# Substitutions in a minibinder against an SsgA family regulator

The target was the SsgA family sporulation/cell division regulator from *Bailinhaonella thermotolerans*, or possibly one domain of it.

Target sequence: MPLLTAMPAWPVDDSGEDATLVMAWDVAQPAEVRLVLVNARGLARDWSVARHVLADVLDPDVAGPAGLDLVRAAISLIDDREWLRLELRRQDEREPVTVLVTADRVRLWLHETYDLLSQDAEQQAVGRAAERAMHALLSGGECA

Starting binder sequence: MEELFEKLYEEAKKENPDAPEGLRFIEEDDHLMLYFEKDGEYVLYVLPIDGDDNKIFKVSLKIN

Backbone model:
């Protein structure tokens, strides 16, 4: 069962059109947060980002830009308000889509995901998944 | 607000007449959402309520 939220997203390019960011997290894949950006015309694109990367960016004691090539995140302070700046890139596109969302909305939602499954429990689940994948690879490779 | 919930439900049922009775609704300050699981995906309908147009967006997310 997913934990879901939707929030306004403001593209930083010159489009001026508001978008919607949907965030999804599932205990079955606890290390990943799904990001879906829906533009004003209803076109949706999705990305994944590590839950811990978002947590680190949003943690005032850690705070700093983080992320992989496809999803980069940083806090921006605009008019004395904290925004989460997301650079969302597709492999088939040269330029990312960059949007701002309210940092506190993301902090509260992410906190709810950690209330459901702690970081320690996430690390254990990742370890079990890696062991299952290794077992399947060794079994499937030998049977193929 | 009840009218918007009905609009969201009718759109979901129109496209998915076999959708489960226990559709889940989420109300936030600026969005209404409805979702259910179908064919290994979460099917999500999103209605922004602060906009002028009340457009409904469909989002599908693979569960894995």
């Amino acid at each position: 069962m997913p934990l879901l939220t939707a929030m306004p997203a403001w593209p930083v390019d010159d489009s001026g059109e508001d978008a919607t960011l949907v965030m999804a997290w599932d205990v079955a894949q606890p290390a990943e947060v799904r990001l879906v950006l829906v533009n004003a015309r209803g076109l949706a694109r999705d990305w994944s980002v590590a839950r811990h990367v978002l947590a680190d960016v949003l943690d005032p004691d850690v705070a700093g830009p983080a992320g992989l090539d496809l999803v980069r995140a940083a806090i921006s302070l605009i008019d004395d308000r904290e925004w989460l700046r997301l650079e969302l890139r597709r492999q088939d596109e040269r330029e990312p889509v960059t949007v701002l969302v309210t940092a506190d909305r993301v902090r509260l939602w992410l906190h709810e995901t950690y209330d459901l499954l702690s970081q320690d429990a996430e690390q254990q689940a990742v370890g079990r998944a890696a062991e299952r994948a290794m077992h399947a690879l060794l079994s499937g490779g030998e049977c193929a | 607000m009840e009218e918007l919930f009905e609009k969201l439900y009718e759109e979901a049922k129109k496209e998915n007449p076999d959708a489960p009775e226990g559709l889940r609704f989420i109300e936030e300050d600026d969005h209404l959402m409805l979702y259910f699981e179908k064919d290994g995906e979460y099917v999500l309908y999103v209605l922004p309520i602060d906009g002028d147009d009340n457009k409904i967006f469909k989002v599908s997310l693979k569960i894995n």

Binding was never measured, and all structures and outcomes described here are computational predictions.

## 1. Lys62Arg/Ile63Thr

Binder Lys62, on strand 4, formed a backbone hydrogen bond with target Arg34, while the adjacent Ile63 made no stable contact. Modelled binding moved neither up nor down appreciably, and the starting design remained the parent. Arg62 kept the bond, as expected of a main-chain interaction. Thr63 stayed unengaged, and a backbone bond from binder Asn64 to target Gln29 disappeared at no evident cost.

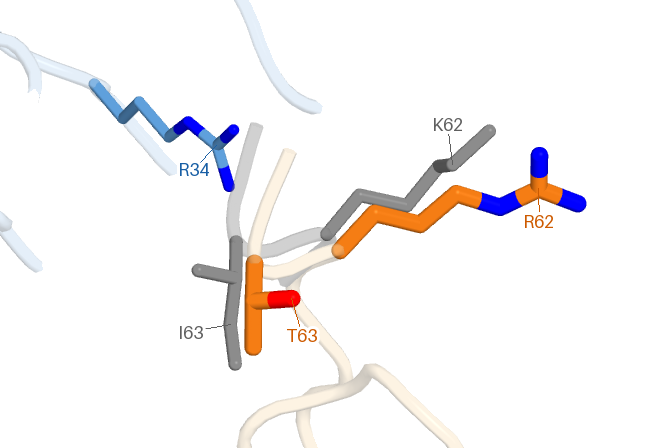
Lys62Arg/Ile63Thr near target Arg34, with old side chains gray, new ones orange and target residues blue. Here and below, any dashes link polar atoms that lie close in one sampled model; some don't hold up in repeat predictions, and the text doesn't count them.

## 2. Phe57His/Ile63Leu

Phe57, on binder strand 4, lay against target Val38 and Gly42; Ile63 had no lasting partner. This variant was predicted to be a stronger binder and became the parent. His57 kept the same neighbours, and Leu63 reached target Pro2 and Arg34. Binder Val59 and Leu61 gained contacts with target Ala44 and Asp46, respectively, although some hydrogen bonds elsewhere were lost. Better seating of strand 4 may explain the gain, which could not be assigned to either substitution alone.

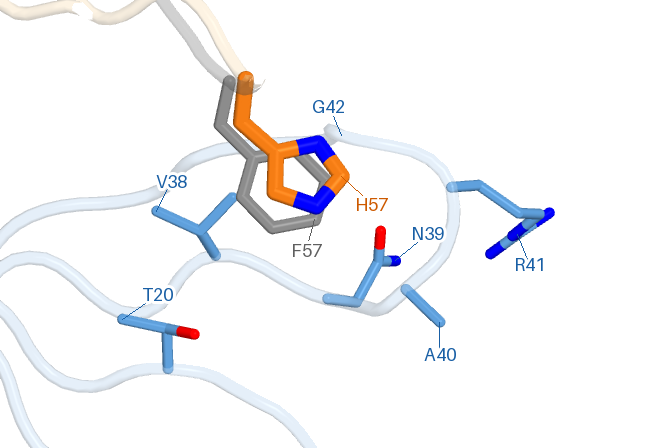
Phe57His beside target Thr20 and the segment from Val38 to Gly42.

## 3. Asp30His/Asp50Gly

Binder loop residue Asp30 rested against target Pro8 and formed a salt bridge with Arg105, whereas Asp50, in another loop, only grazed Pro8. Incorporating the pair sharply reduced predicted affinity, and the parent was retained. The model could no longer place the binder reliably. Loss of the carboxylate facing Arg105 was a likely cause, although Gly50 may also have loosened its loop.

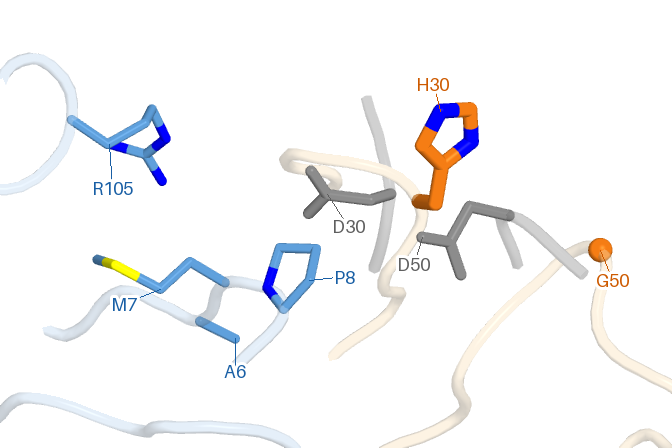
Asp30His/Asp50Gly with target Ala6, Met7, Pro8 and Arg105.

## 4. Arg24Lys/Tyr35Asp

Arg24, on binder strand 1, touched target Met1, and Tyr35, on strand 2, covered Pro2 and Leu4. The computed outcome was a steep decline in binding, so neither substitution was kept. Lys24 had no stable contact, Asp35 reached only Leu4, and several strand 4 contacts rearranged. Replacing an aromatic ring with a small charged group probably suited the target's nonpolar N-terminus poorly.

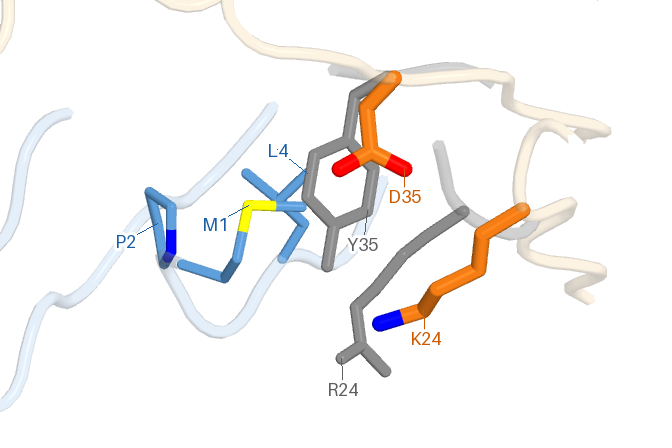
Arg24Lys/Tyr35Asp beside target Met1, Pro2 and Leu4.

## 5. Arg24Phe/Met33Trp

Binder Arg24 contacted target Met1, while Met33, on strand 2, lay across Leu4 and Thr5. With both replaced, the binder was expected to bind far worse, and the variant was discarded. No reliable binding geometry emerged. A rigid indole may not have fitted the space occupied by flexible methionine, but Phe24 could also have contributed.

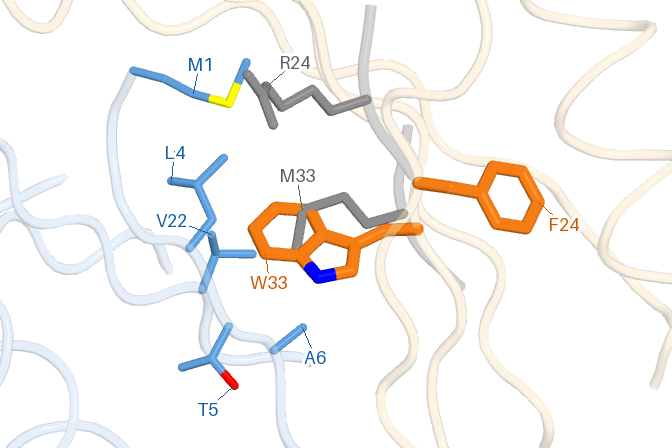
Arg24Phe/Met33Trp with target Met1, Leu4, Thr5, Ala6 and Val22.

## 6. Leu44Met/Lys55His

Leu44, on binder strand 3, packed against target Leu4, and loop residue Lys55 brushed target Arg41. According to the model, binding fell relative to the parent, which was kept. Met44 still met Leu4, His55 had no persistent contact, and binder Tyr42 regained a hydrogen bond to target Asp26. These small differences did not explain the decline.

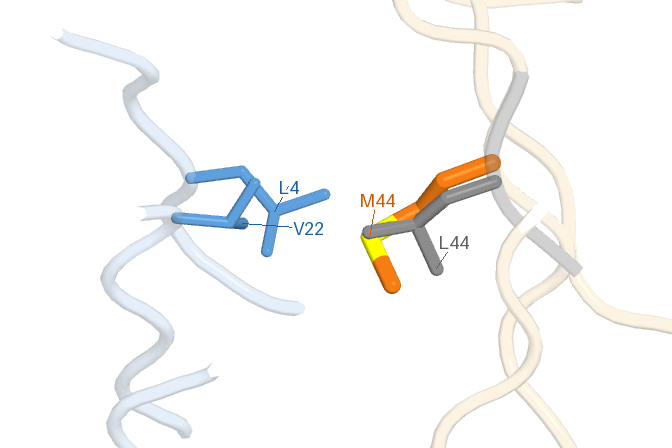
Leu44Met beside target Leu4 and Val22.

## 7. Glu28Leu/Asp30Gly

Glu28, on binder strand 1, hydrogen-bonded to target Thr5, and Asp30 engaged Pro8 and Arg105. The variant was predicted to be a much weaker binder and was not carried forward. Its position on the target was uncertain. Neither leucine nor glycine has a polar side chain, so together they presumably left Thr5 and Arg105 without their partners.

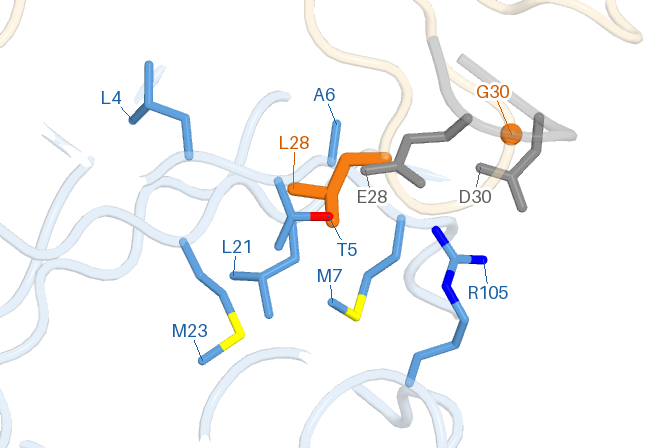
Glu28Leu/Asp30Gly, laid onto the parent's pose, near target Leu4 to Met7, Leu21, Met23 and Arg105.

## 8. Asp30Met/Lys62Glu

Binder Asp30 contacted target Pro8 and Arg105, and Lys62 bonded through its backbone to target Arg34. These substitutions greatly lowered modelled affinity, leaving the parent in place. Again, no dependable complex was obtained. Because the bond at position 62 involved the main chain, suspicion fell mainly on Met30, which could not form a salt bridge, although the charge reversal was not tested alone.

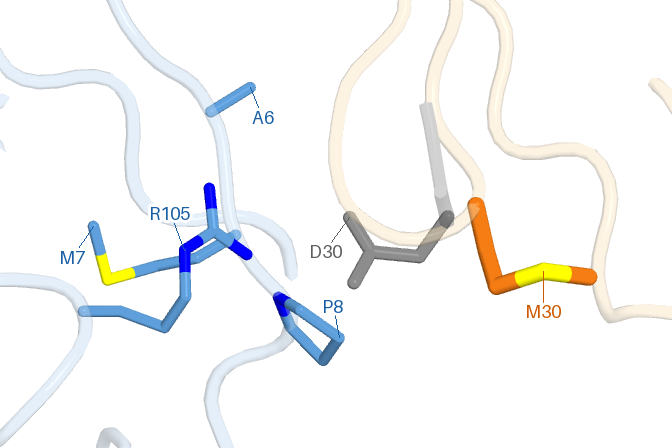
Asp30Met with target Ala6, Met7, Pro8 and Arg105.

## 9. Met33Ser/Asn64Tyr

Binder Met33 packed against target Leu4 and Thr5, and the C-terminal Asn64 lightly touched target Gln29. The predicted result was a large loss of binding, and the variant was dropped. Tyr64 settled against Gln29, but Ser33 only skimmed target Ala6. Serine was probably too short to cover this target strand, a deficit that the added terminal contact did not appear to offset.

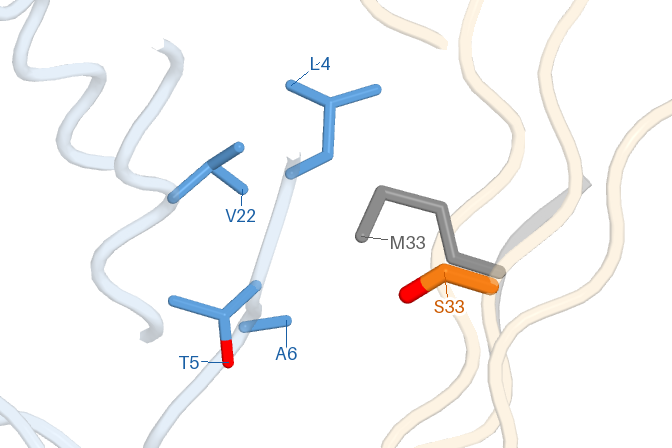
Met33Ser beside target Leu4, Thr5, Ala6 and Val22.

## 10. Pro20Met/Ile26Val

Binder Pro20 sat in a loop with no stable target contact, and Ile26, on strand 1, packed against target Leu4. With these substitutions, the design was expected to bind better, and it became the parent. Met20 remained unengaged, Val26 made only marginal contact with Leu4, and binder Tyr35 lost its packing against target Pro2. The contacts therefore did not account for the improvement.

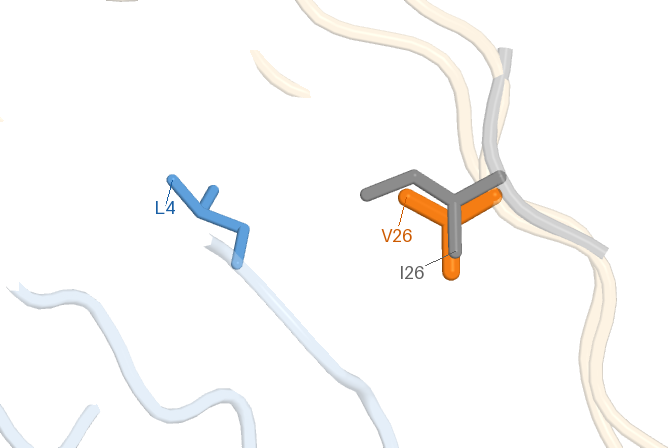
Ile26Val beside target Leu4.

## 11. Arg24Glu/Glu28Asn

Binder Arg24 lay against target Met1; in this parent, Glu28 hydrogen-bonded to Thr5 and formed a salt bridge with Arg105. Modelled binding moved upward, and both substitutions were carried forward. Glu24 preserved the Met1 contact despite the reversed charge. Asn28 traded the glutamate's interactions for a hydrogen bond to the backbone of target Ala6, which binder Met33 now also contacted. The shorter amide may have allowed a closer fit to this strand while Asp30 still paired with Arg105, though Glu24 could share the credit.

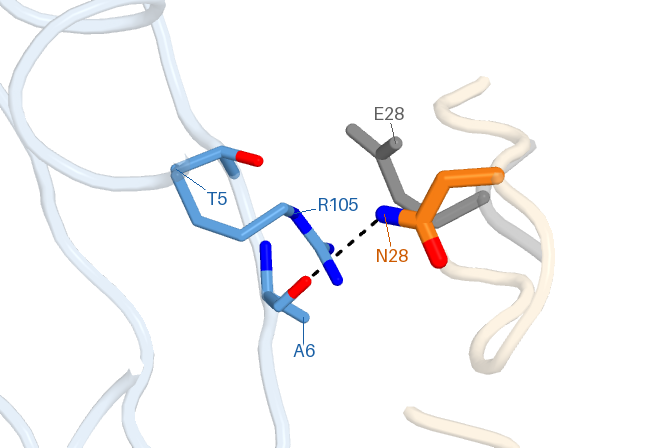
Glu28Asn with target Thr5, Ala6 and Arg105.

## 12. Asp30Glu/Leu44Glu

Binder Asp30 engaged target Pro8 and Arg105, and Leu44 contacted Leu4. The variant was computed to be a far weaker binder, so the parent stood. No trustworthy placement was found. Glu30 conserved the charge, so either its extra length was unsuitable, or Glu44 was costly beside the hydrophobic Leu4, or both.

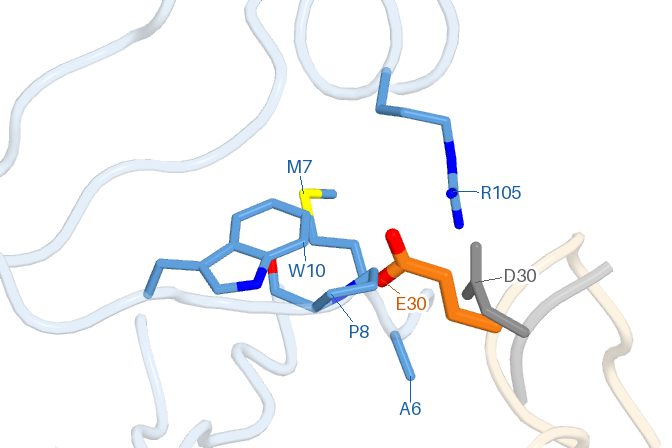
Asp30Glu, laid onto the parent's pose, with target Ala6, Met7, Pro8, Trp10 and Arg105.

## 13. Met33Leu/Lys62Pro

Binder Met33 now spanned target Leu4, Thr5, Ala6 and Val22, while Lys62 retained its backbone bond to Arg34. Introducing the pair reduced predicted affinity, and it was not adopted. Pro62 kept the bond, presumably through its carbonyl, and the bond from binder Tyr42 to target Asp26 reappeared. Leu33 reached only Leu4 and Thr5, suggesting that a shorter, branched side chain covered the site less well.

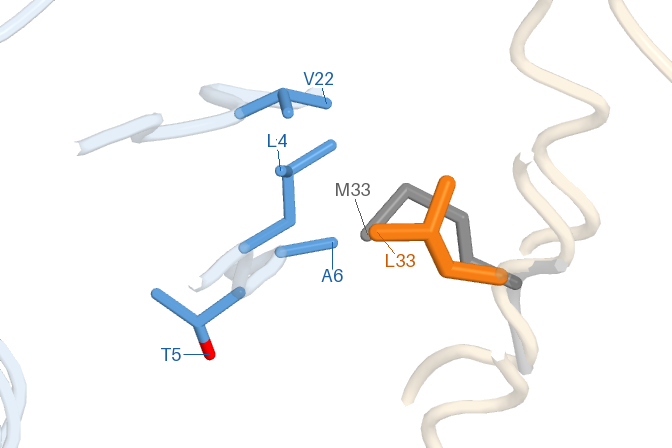
Met33Leu beside target Leu4, Thr5, Ala6 and Val22.

## 14. Met33Leu/Leu63Ile

Binder Met33 contacted target Leu4 to Ala6 and Val22, whereas Leu63 no longer had a stable partner. The computed outcome was a decline in binding, and the parent was unchanged. Leu33 again missed Ala6 and Val22, and Ile63 was unengaged. Since the accompanying substitution was conservative, the loss more likely arose at position 33.

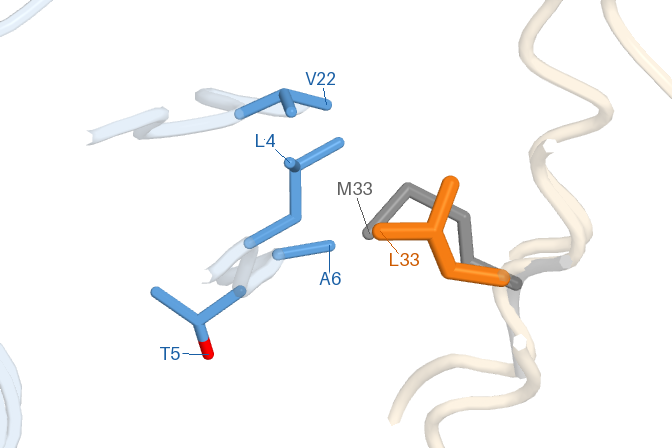
Met33Leu with target Leu4, Thr5, Ala6 and Val22.

## 15. Met33Leu/Pro48Lys

Met33 was replaced together with Pro48, a residue of binder strand 3 that grazed target Thr20. The resulting design was expected to bind worse than the parent and was set aside. Lys48 formed a salt bridge with target Asp18, but Leu33 kept only Leu4 from methionine's contacts. The new ion pair apparently did not make up for the lost packing.

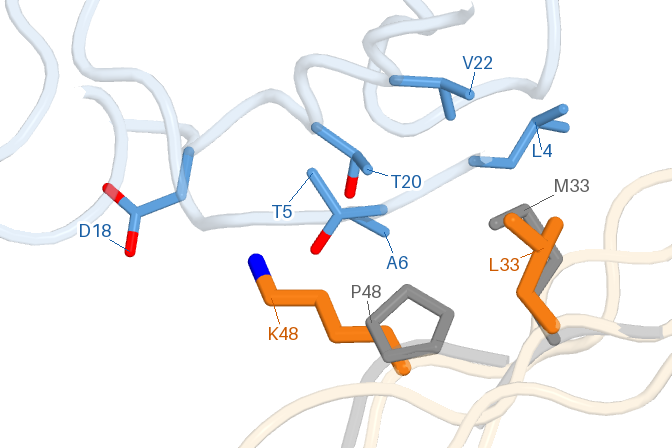
Met33Leu/Pro48Lys with target Leu4 to Ala6, Asp18, Thr20 and Val22.

## 16. Val26Ile/Met33Glu

Binder Val26 lightly touched target Leu4 and Thr5, which Met33 covered along with Ala6 and Val22. In the model, binding dropped steeply, and the parent was kept. The binder shifted: Glu33 hydrogen-bonded to Thr5 and the Ala6 backbone and paired with target Arg105, which Ile26 grazed. Binder Asp30 left target Pro8 and gained bonds to Arg81 and Thr102, while binder Glu24 and Asn28 lost their earlier partners. The carboxylate probably drew the binder toward polar groups at the expense of packing against Leu4 and Val22.

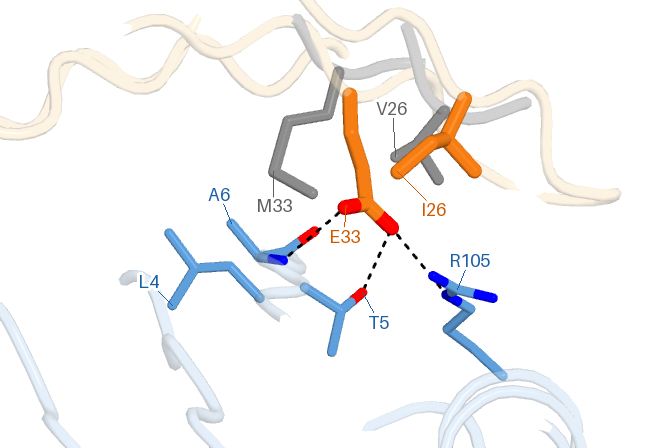
Val26Ile/Met33Glu near target Leu4, Thr5, Ala6 and Arg105, with the parent laid onto the new pose.

## 17. Phe5Ile/Met33Ile

Phe5, in binder helix 1, had no lasting target contact, while Met33 extended from target Leu4 to Ala6 and across to Val22. This variant was a weaker predicted binder and was not retained. Ile5 stayed off the interface. Ile33 contacted Thr5 and Ala6 but missed Leu4 and Val22, although binder Val26 closed onto Leu4. Like leucine, isoleucine seemed to lack the necessary reach; an effect of Ile5 on the fold could not be excluded.

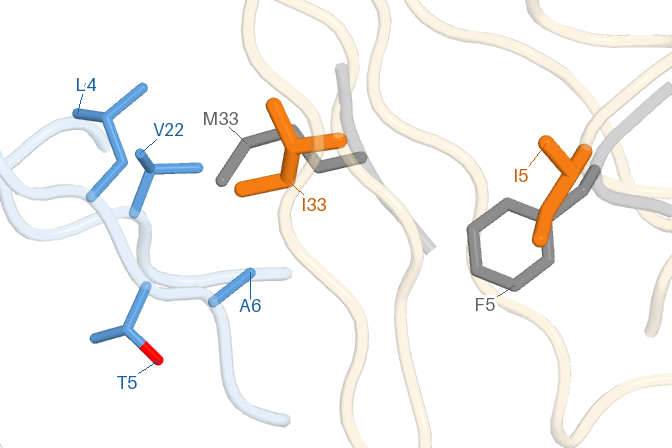
Phe5Ile/Met33Ile with target Leu4, Thr5, Ala6 and Val22.

## 18. His31Phe/Leu61Phe

His31, on binder strand 2, packed against target Ala6, Met7, Pro8 and Thr20 and hydrogen-bonded to Thr20. Leu61, on strand 4, contacted target Arg34, Val36 and Asp46. The two phenylalanines markedly lowered predicted affinity and were rejected. The model found no convincing arrangement of the complex. Phe31 could not supply the imidazole's hydrogen bond, and Phe61 may have crowded its site, but the effects were not separable.

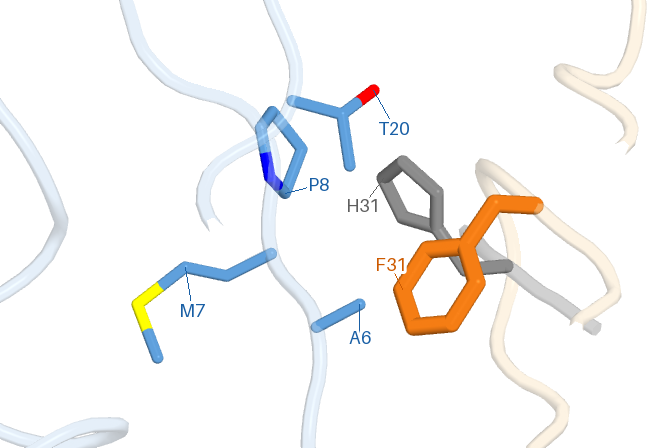
His31Phe with target Ala6, Met7, Pro8 and Thr20.

## 19. Gly22Val/Met33Ser

Binder loop residue Gly22 brushed target Met1, and Met33 covered Leu4 to Ala6 and Val22. The modelled outcome was a large decline in binding, and the parent was retained. The new binder valine made no stable contact, and Ser33 merely grazed Ala6. Binder Leu44 moved from target Leu4 to target Val22, and binder Glu24 and Val59 lost contacts. As in variant 9, serine probably left too much of the target strand uncovered.

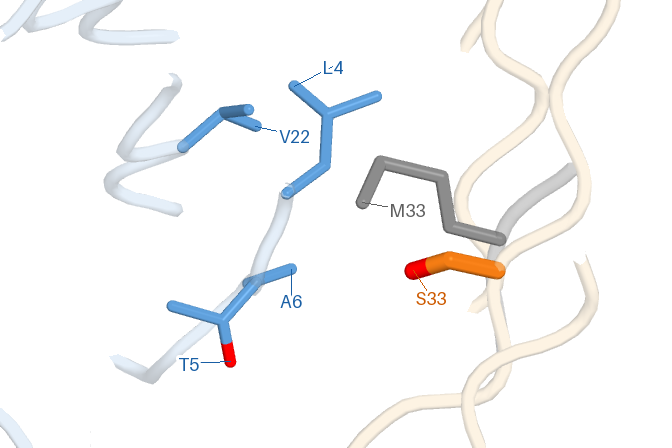
Met33Ser near target Leu4, Thr5, Ala6 and Val22.

## Final design and preferences of the target

Variant 11 was the best design overall, combining Phe57His/Ile63Leu, Pro20Met/Ile26Val and Arg24Glu/Glu28Asn. It was predicted to bind far better than the starting design, with a confidently modelled interface.

Final binder sequence: MEELFEKLYEEAKKENPDAMEGLEFVENDDHLMLYFEKDGEYVLYVLPIDGDDNKIHKVSLKLN

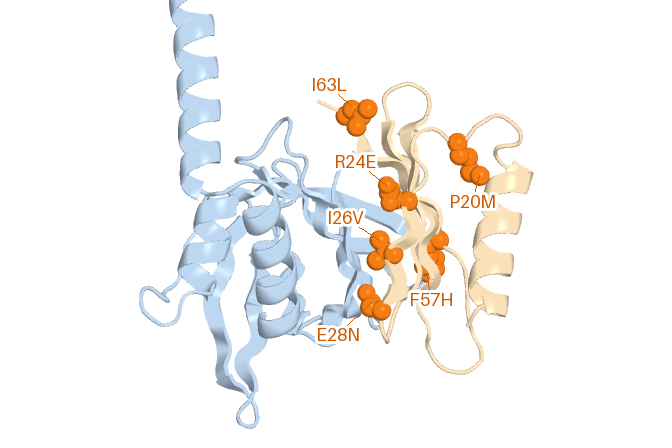
The final complex, with the target pale blue, the binder pale orange and side chains that differ from the start as orange spheres.

The predictions favored close coverage of the target's N-terminal segment. Central to this was a long, unbranched, nonpolar side chain at binder position 33, where methionine spanned target Leu4, Thr5, Ala6 and Val22. Binder Tyr35, Tyr42 and Leu44 added aromatic and aliphatic packing over target Met1, Pro2 and Leu4, with Glu24 also touching Met1.

Farther along, the predictions favored compact polar residues on the binder: Asn28 bonding to the target's Ala6 backbone, Asp30 pairing with Arg105, and His31 packing against Ala6 to Pro8 while bonding to Thr20. On strand 4, binder His57, Val59 and Leu61 covered the target surface around Val36, Val38, Gly42 and Ala44. Position 62 bonded to target Arg34 through its backbone and appeared to need no particular side chain for that bond.

Although substitutions were always tested in pairs, the predictions argued against replacing Asp30 or Met33, placing acids at positions 35 or 44 beside target Leu4, and introducing phenylalanines at 31 and 61 together. New salt bridges and hydrogen bonds did not rescue predicted binding when packing at position 33 was lost.